# Mutating a nanobody against a LysR family transcriptional regulator

An arginine sits on a loop just past the end of a helix in our target, a LysR family transcriptional regulator from Gammaproteobacteria. Its long side chain offers both a surface to lie against and a positively charged tip that donates hydrogen bonds. The binder facing it is a nanobody of 126 residues.

Target sequence: MNLTIRQFRAFLAVADLRSFTAASKYLCITQGAVSGLINEMESQMEVSLFDRTSRVVKLSPDGEKFLPAAMRVVEEFQRAENYARDLKEIKKSLVRVVGAPQPIDRKSV

Starting nanobody: QVQLVESGGGLVQAGDSLRLSCAASGRTSTVYAMAWFRQAPGKEREFVAAIYLILGIEYYADSVRGRFTISKDNAKNTVNLRMNSLKSEDTAIYYCAAAAYSDNDDLYSEEAYDYWGQGTQVTVSS

Here is the predicted structure of the unmutated complex.
Amino acid sequence: MNLTIRQFRAFLAVADLRSFTAASKYLCITQGAVSGLINEMESQMEVSLFDRTSRVVKLSPDGEKFLPAAMRVVEEFQRAENYARDLKEIKKSLVRVVGAPQPIDRKSV
Amino acid sequence: QVQLVESGGGLVQAGDSLRLSCAASGRTSTVYAMAWFRQAPGKEREFVAAIYLILGIEYYADSVRGRFTISKDNAKNTVNLRMNSLKSEDTAIYYCAAAAYSDNDDLYSEEAYDYWGQGTQVTVSS
Repeated sequence: MNLTIRQFRAFLAVADLRSFTAASKYLCITQGAVSGLINEMESQMEVSLFDRTSRVVKLSPDGEKFLPAAMRVVEEFQRAENYARDLKEIKKSLVRVVGAPQPIDRKSV
Repeated sequence: QVQLVESGGGLVQAGDSLRLSCAASGRTSTVYAMAWFRQAPGKEREFVAAIYLILGIEYYADSVRGRFTISKDNAKNTVNLRMNSLKSEDTAIYYCAAAAYSDNDDLYSEEAYDYWGQGTQVTVSS
């Protein structure tokens, strides 16, 4: 199984916005790309994550069970990106400040 | 069934800040968005702000943009409204609302919301 962060982000966007079209606008990709990310995710998991039988897309029972785990994955990925951004800003500040190393302010999860 | 309870209302002076809270209880797992509406004396109820509970996407009425901030705490099933630079025009009963089952996906519309709180009074003097 090889789930990707793009698949997790697509799952959360569709879950919250209840629309593949709205999710595609939020993610700045085509609606077909969102559908492909979700279809691949469902194929690898061998479950349906969404109920598509009504006008409004909603989570299936398996999608509801999966939602908390998906939220945790995306939250932790975002924290890692924020930390990486802080490392980049520390490097820029250190280059500008002659001769003084700066401690890295790292926060645990 | 979802129950919504607002708190934090009161009497303040123009320019002050105030923080409203809305606590959700019951079958909250189906709630995907929450909002604040307000009703001033003699007026129809109007949209103030909304937030999607998974993505955290925020929406504001033009009259409050830049002054009010909506936020969520999913662990506590609460949504807060921080109101800065209050004006007498902000005097109203503030209602919390929750979206769960409605087909209406326009979060600015009252019809998007299935559950409503009893309201909390905010009065801005001067």

Numbering runs sequentially along each chain and follows no antibody scheme. All structures and outcomes here are computed predictions, and real binding may differ.

That arginine is target R18. At the start it is met by binder Y32 in CDR1, the first binding loop, and by the backbone of S102 in CDR3. From CDR2, binder Y52, I54, L55 and I57 cover a helical patch that includes target D16, L17 and Y26. Each candidate is built on and compared with the best design so far, called the reference.

## L to Y at position 55

Binder L55, in CDR2, nestles against target A13, D16, L17 and Y26, and its backbone hydrogen-bonds to D16. Carrying tyrosine here, the modelled complex appears far less stable than the reference.

The candidate has no reliable placement on the target, so its contacts are unknown. A plausible reading is that a space suited to a branched leucine cannot take a longer, rigid ring with a polar tip. Leucine stays.

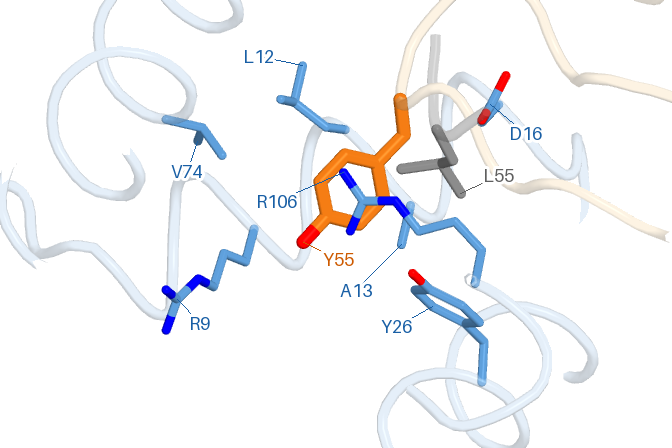
L to Y at binder position 55, with the old side chain gray, the new one orange, and target residues including A13, D16 and Y26 blue. In every panel, a dashed line is a polar contact in that particular model; a bond that most other predictions lack is treated as absent in the text.

## L to R at position 53

Binder L53, also in CDR2, only grazes target D16. With arginine on the binder, predicted binding is down against the reference, and the mutation is dropped.

R53 gains a backbone hydrogen bond to target D16 but no salt bridge, while binder L55 loses its packing against target L17. That loss may outweigh the gain. Placing opposite charges near each other does not guarantee that they pair.

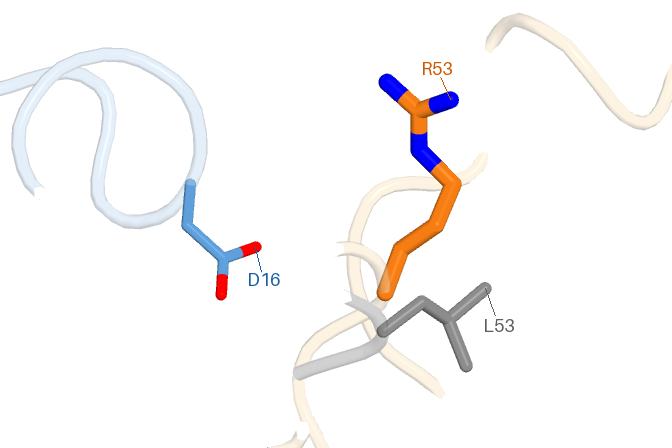
L to R at binder position 53, with target D16.

## Y to H at position 52 and A to E at position 100

Binder Y52 in CDR2 rests on target D16 and L17, and A100 in CDR3 brushes target R18. In predicted binding, this candidate is badly impaired, and neither mutation is kept.

No trustworthy arrangement of the complex emerges. Histidine may cover the patch less well than tyrosine, or glutamate may be awkward where a small alanine sat. With both changed together, we cannot assign the blame.

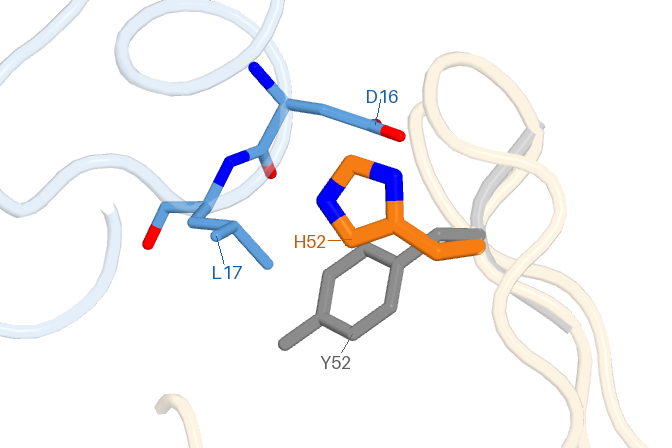
Y to H at binder position 52, laid onto the earlier design's pose, with target D16 and L17.

## L to Y at position 53 and S to E at position 102

Binder L53 makes only glancing contact with target D16, while S102 hydrogen-bonds through its backbone to target R18. Relative to the reference, computed binding deteriorates sharply, so both mutations are discarded.

The new contacts are uncertain. Glutamate might seem a natural partner for arginine, but a backbone bond does not tell us where the side chain points. Extra bulk at either position could be responsible.

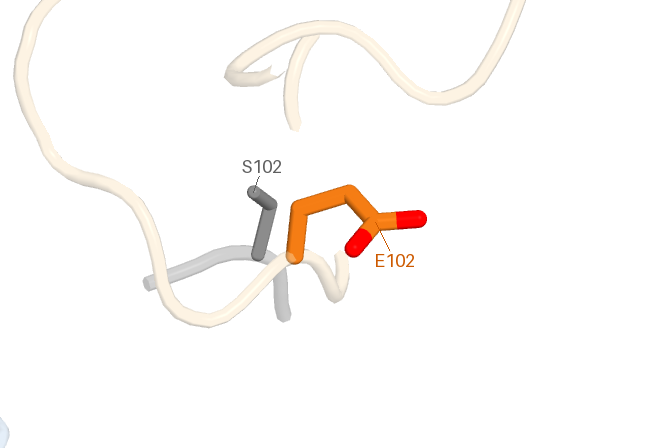
S to E at binder position 102, with no target residue close enough to draw.

## Y to D at position 32

Binder Y32 both lies against target R18 and hydrogen-bonds to it. With aspartate in its place, the binder's hold is expected to loosen greatly.

The prediction cannot settle on how the chains meet. Aspartate complements the arginine's charge, but it probably lacks the reach and the broad face that tyrosine provides. Y32 remains.

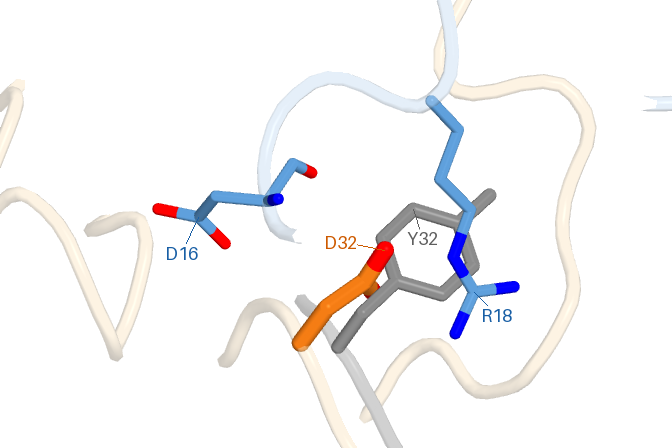
Y to D at binder position 32, with target D16 and R18.

## D to G at position 103

Binder D103, in CDR3, makes a backbone hydrogen bond to target R55. With glycine, the modelled binder appears to bind less tightly than the reference, so aspartate is retained.

There is no dependable geometry to inspect. Glycine could in principle make the same backbone bond, so the cost may come from a floppier loop or from losing a negative charge near several basic target residues.

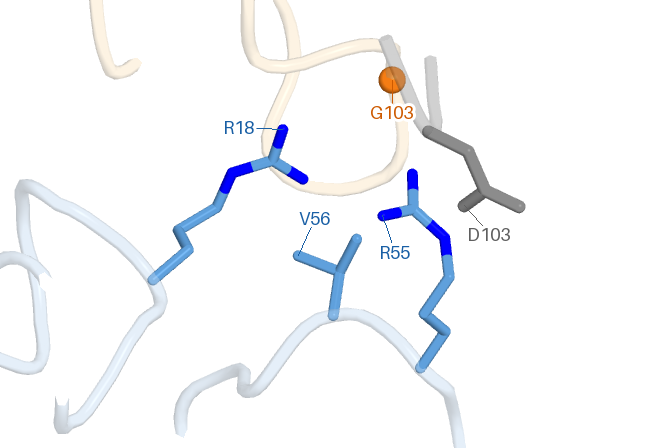
D to G at binder position 103, laid onto the earlier design's pose, with target R18, R55 and V56.

## N to E at position 104

Binder N104, in CDR3, lightly touches target R18 and R55. Carrying glutamate, the complex is predicted to be more stable, and this candidate becomes the reference.

E104 only skims target R18, so its direct contacts do not explain the gain. A general attraction to this positively charged part of the target is one possibility. In the new reference, the neighbouring binder residue D103 lies against target V56.

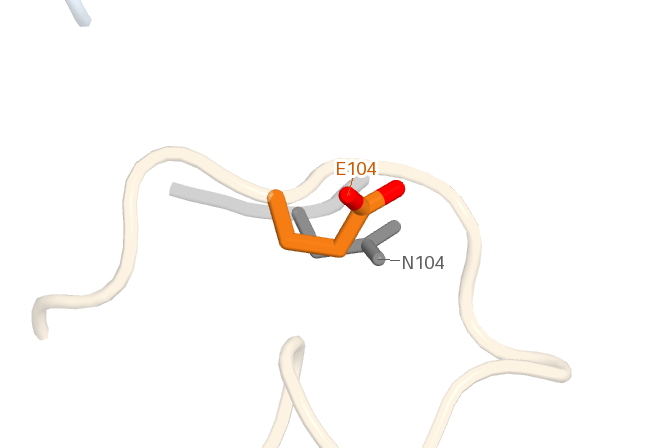
N to E at binder position 104, with no target residue near enough to be shown.

## I to F at position 57 and D to S at position 103

Binder I57 in CDR2 leans on target Y26, and binder D103 on target V56. These two mutations send predicted binding far below the reference, and both are set aside.

The binder cannot be positioned with confidence. Phenylalanine may crowd the target's tyrosine, and serine removes a charge as glycine did, but this candidate cannot separate the two effects.

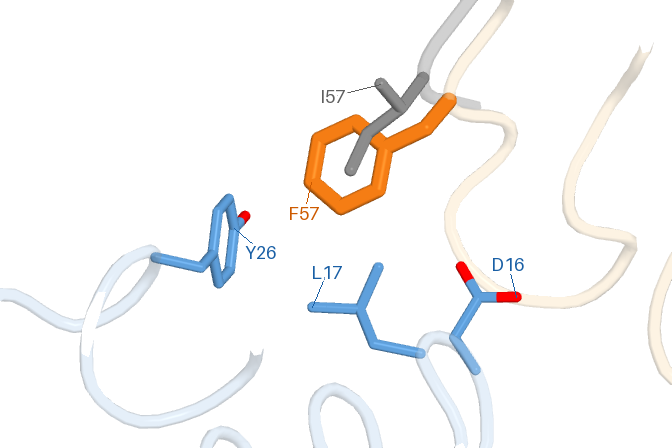
I to F at binder position 57, with target D16, L17 and Y26.

## Y to E at position 32

In the reference, binder Y32 still provides packing and a hydrogen bond to target R18. The glutamate candidate is severely impaired in computed binding, and tyrosine is kept.

No credible bound structure results. Glutamate reaches farther than aspartate, yet both fare badly, which suggests that negative charge cannot stand in for the ring and its hydroxyl group.

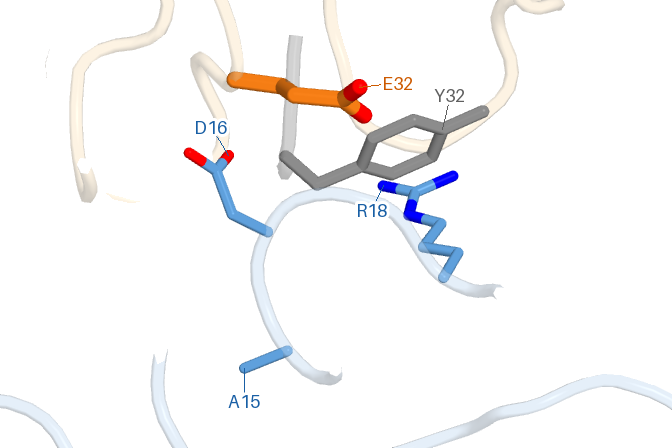
Y to E at binder position 32, with target A15, D16 and R18.

## I to V at position 57

This mutation trims one carbon from binder I57, which sits against target Y26. Relative to the reference, predicted binding deteriorates greatly, so isoleucine stays.

The pose is too uncertain to show why so small a change costs so much. Valine may fall short of the target's ring. A need for a close fit would also agree with the phenylalanine candidate, although that one carries a second mutation.

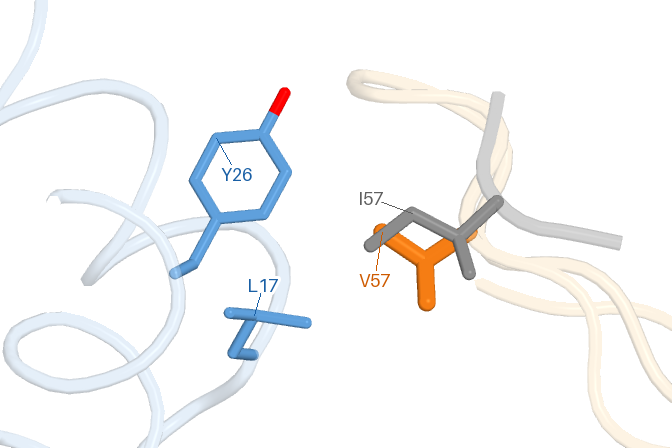
I to V at binder position 57, with target L17 and Y26.

## A to G at position 100

Binder A100 has only marginal contact with target R18. With glycine present, the binder's hold is expected to stay about the same, and the reference keeps its alanine.

G100 brushes the arginine much as before. The alanine's methyl group therefore seems to contribute little to the interface.

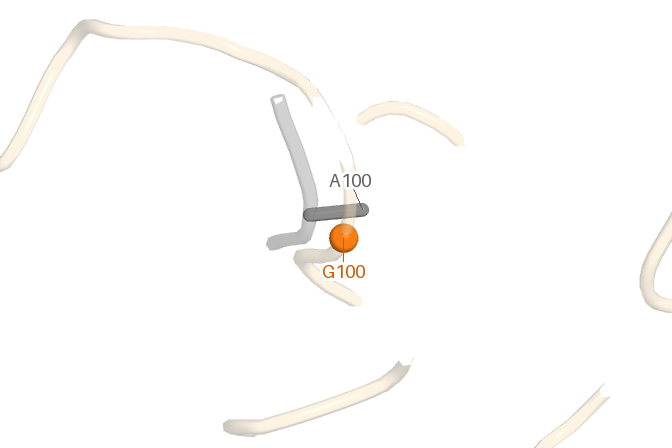
A to G at binder position 100, with no target residue within drawing distance.

## S to Y at position 102

Binder S102 contributes a backbone hydrogen bond to target R18. With tyrosine, the binder is predicted to bind far less tightly, and serine is retained.

The new contacts cannot be read reliably. A large ring may keep the loop from bringing its backbone up to the arginine. The earlier paired glutamate mutation is also consistent with a preference for a small residue here.

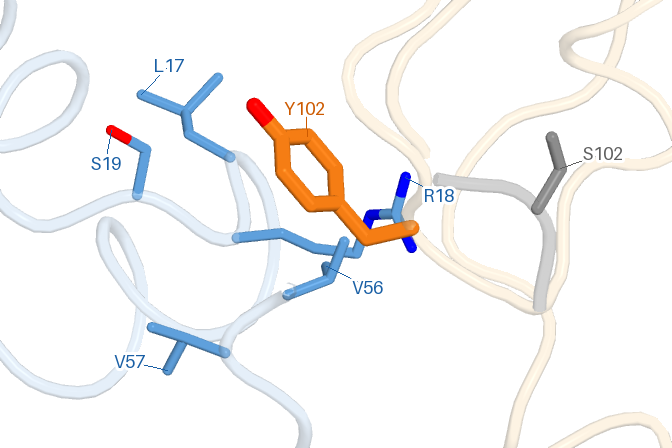
S to Y at binder position 102, laid onto the earlier design's pose, with target L17, R18, S19, V56 and V57.

## L to N at position 53 and D to M at position 103

Binder L53 just reaches target D16, and binder D103 rests against target V56. Carrying both mutations, the computed complex appears much less stable than the reference, and neither goes forward.

No convincing binding mode is found. Methionine could suit a valine neighbour, but it gives up the aspartate's charge, while asparagine might unsettle CDR2. Either could account for the result.

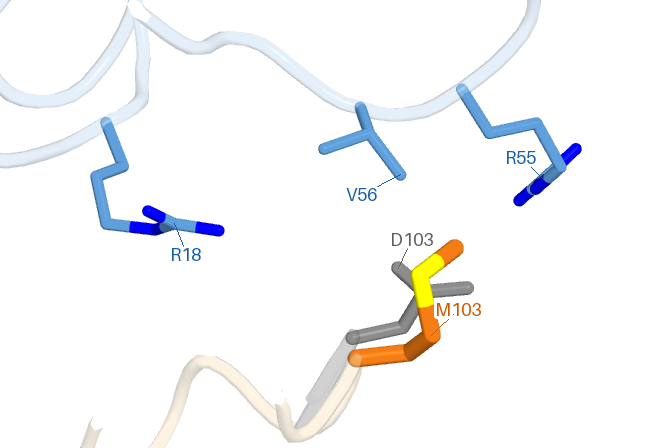
D to M at binder position 103, with target R18, R55 and V56.

## Y to E at position 101 and D to N at position 105

In CDR3, binder Y101 grazes target R18 and K58, and binder D105 has no consistent contact with the target. With this pair on the binder, predicted binding is up, and the candidate becomes the reference.

E101 makes a backbone hydrogen bond to target K58. N105 hydrogen-bonds to target R18 and to the backbone of target L17. Asparagine's amide can donate as well as accept hydrogen bonds, whereas a charged aspartate only accepts, which may explain the fit. Both positions gain contacts, so neither earns sole credit.

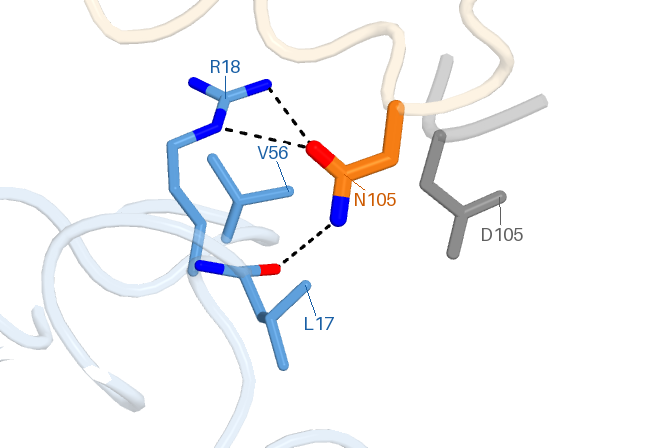
D to N at binder position 105, with target L17, R18 and V56.

## Y to V at position 52 and D to Y at position 103

Binder Y52 covers target D16 and L17, and binder D103 now forms a salt bridge with target K58. In modelled binding, the double mutant is heavily impaired, and the reference stands.

Its position on the target is unresolved. Valine offers less packing surface at position 52, and tyrosine at position 103 cannot form the salt bridge, so either or both may matter.

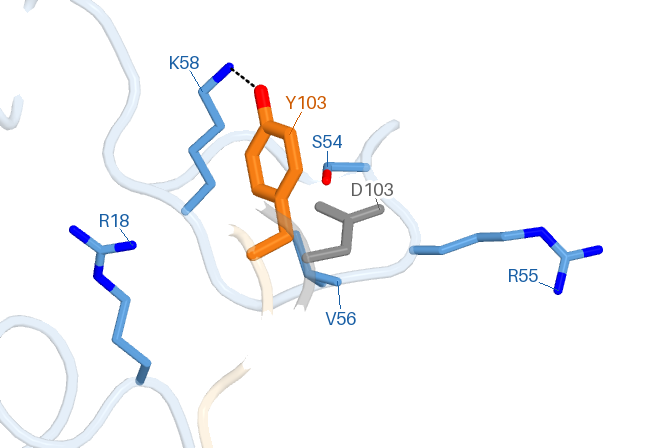
D to Y at binder position 103, with target R18, S54, R55, V56 and K58.

## T to H at position 30 and E to D at position 101

Binder T30 in CDR1 has slight contact with target E64, and binder E101 bonds through its backbone to target K58. Relative to the reference, predicted binding improves, and both mutations are carried forward.

H30 still only brushes target E64, and D101 keeps the same backbone bond, so these contacts leave the gain unexplained. The loops may sit more comfortably, but neither mutation is tested alone.

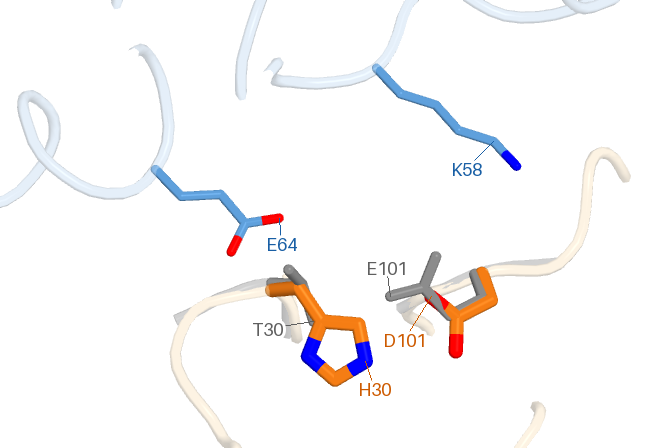
E to D at binder position 101 and T to H at position 30, with target K58 and E64.

## The resulting design

The best design carries T to H at position 30, Y to D at position 101, N to E at position 104 and D to N at position 105. It is predicted to bind far better than the starting nanobody, and its interface is modelled with confidence.

Final nanobody: QVQLVESGGGLVQAGDSLRLSCAASGRTSHVYAMAWFRQAPGKEREFVAAIYLILGIEYYADSVRGRFTISKDNAKNTVNLRMNSLKSEDTAIYYCAAAADSDENDLYSEEAYDYWGQGTQVTVSS

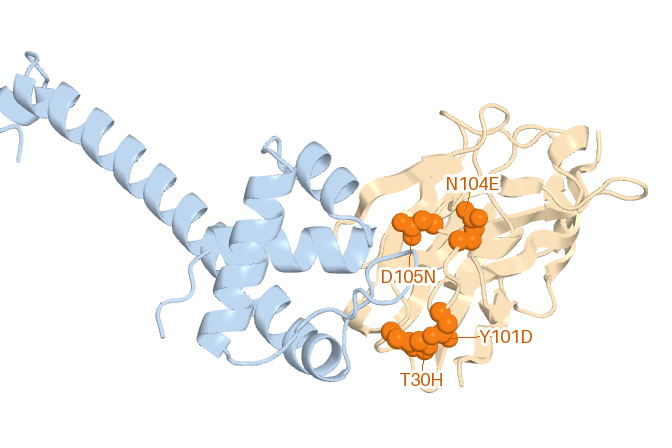
The whole final complex, with the target pale blue, the binder pale orange and the side chains that differ from the start as orange spheres.

## What this target wants from a binder

On the helical patch, the predictions favor closely fitted, largely hydrophobic side chains in CDR2. Binder Y52 covers target D16 and L17, I54 reaches target L12, A15 and L67, and L55 and I57 meet target Y26. Binder I54 and L55 also make backbone hydrogen bonds to target D16. The case for I54 rests on contacts alone, and Y52 is only ever mutated as part of a pair.

Around target R18, they favor a tyrosine at binder position 32, a small serine at 102 and an amide at 105, with the backbones of S102 and E104 supplying hydrogen bonds. Acidic residues at binder positions 101, 103 and 104 suit this basic region, although only D103 forms a salt bridge, with target K58. Elsewhere, the unmutated binder residues R27 and S29 engage target E64 through a salt bridge and a hydrogen bond, respectively.

The predictions argue against an acid at binder position 32, tyrosine at 55 or 102, valine at 57, arginine at 53 and glycine at 103. They favor preserving the existing packing and seeking gains through polar residues at positions that make little contact to begin with, chiefly in CDR3.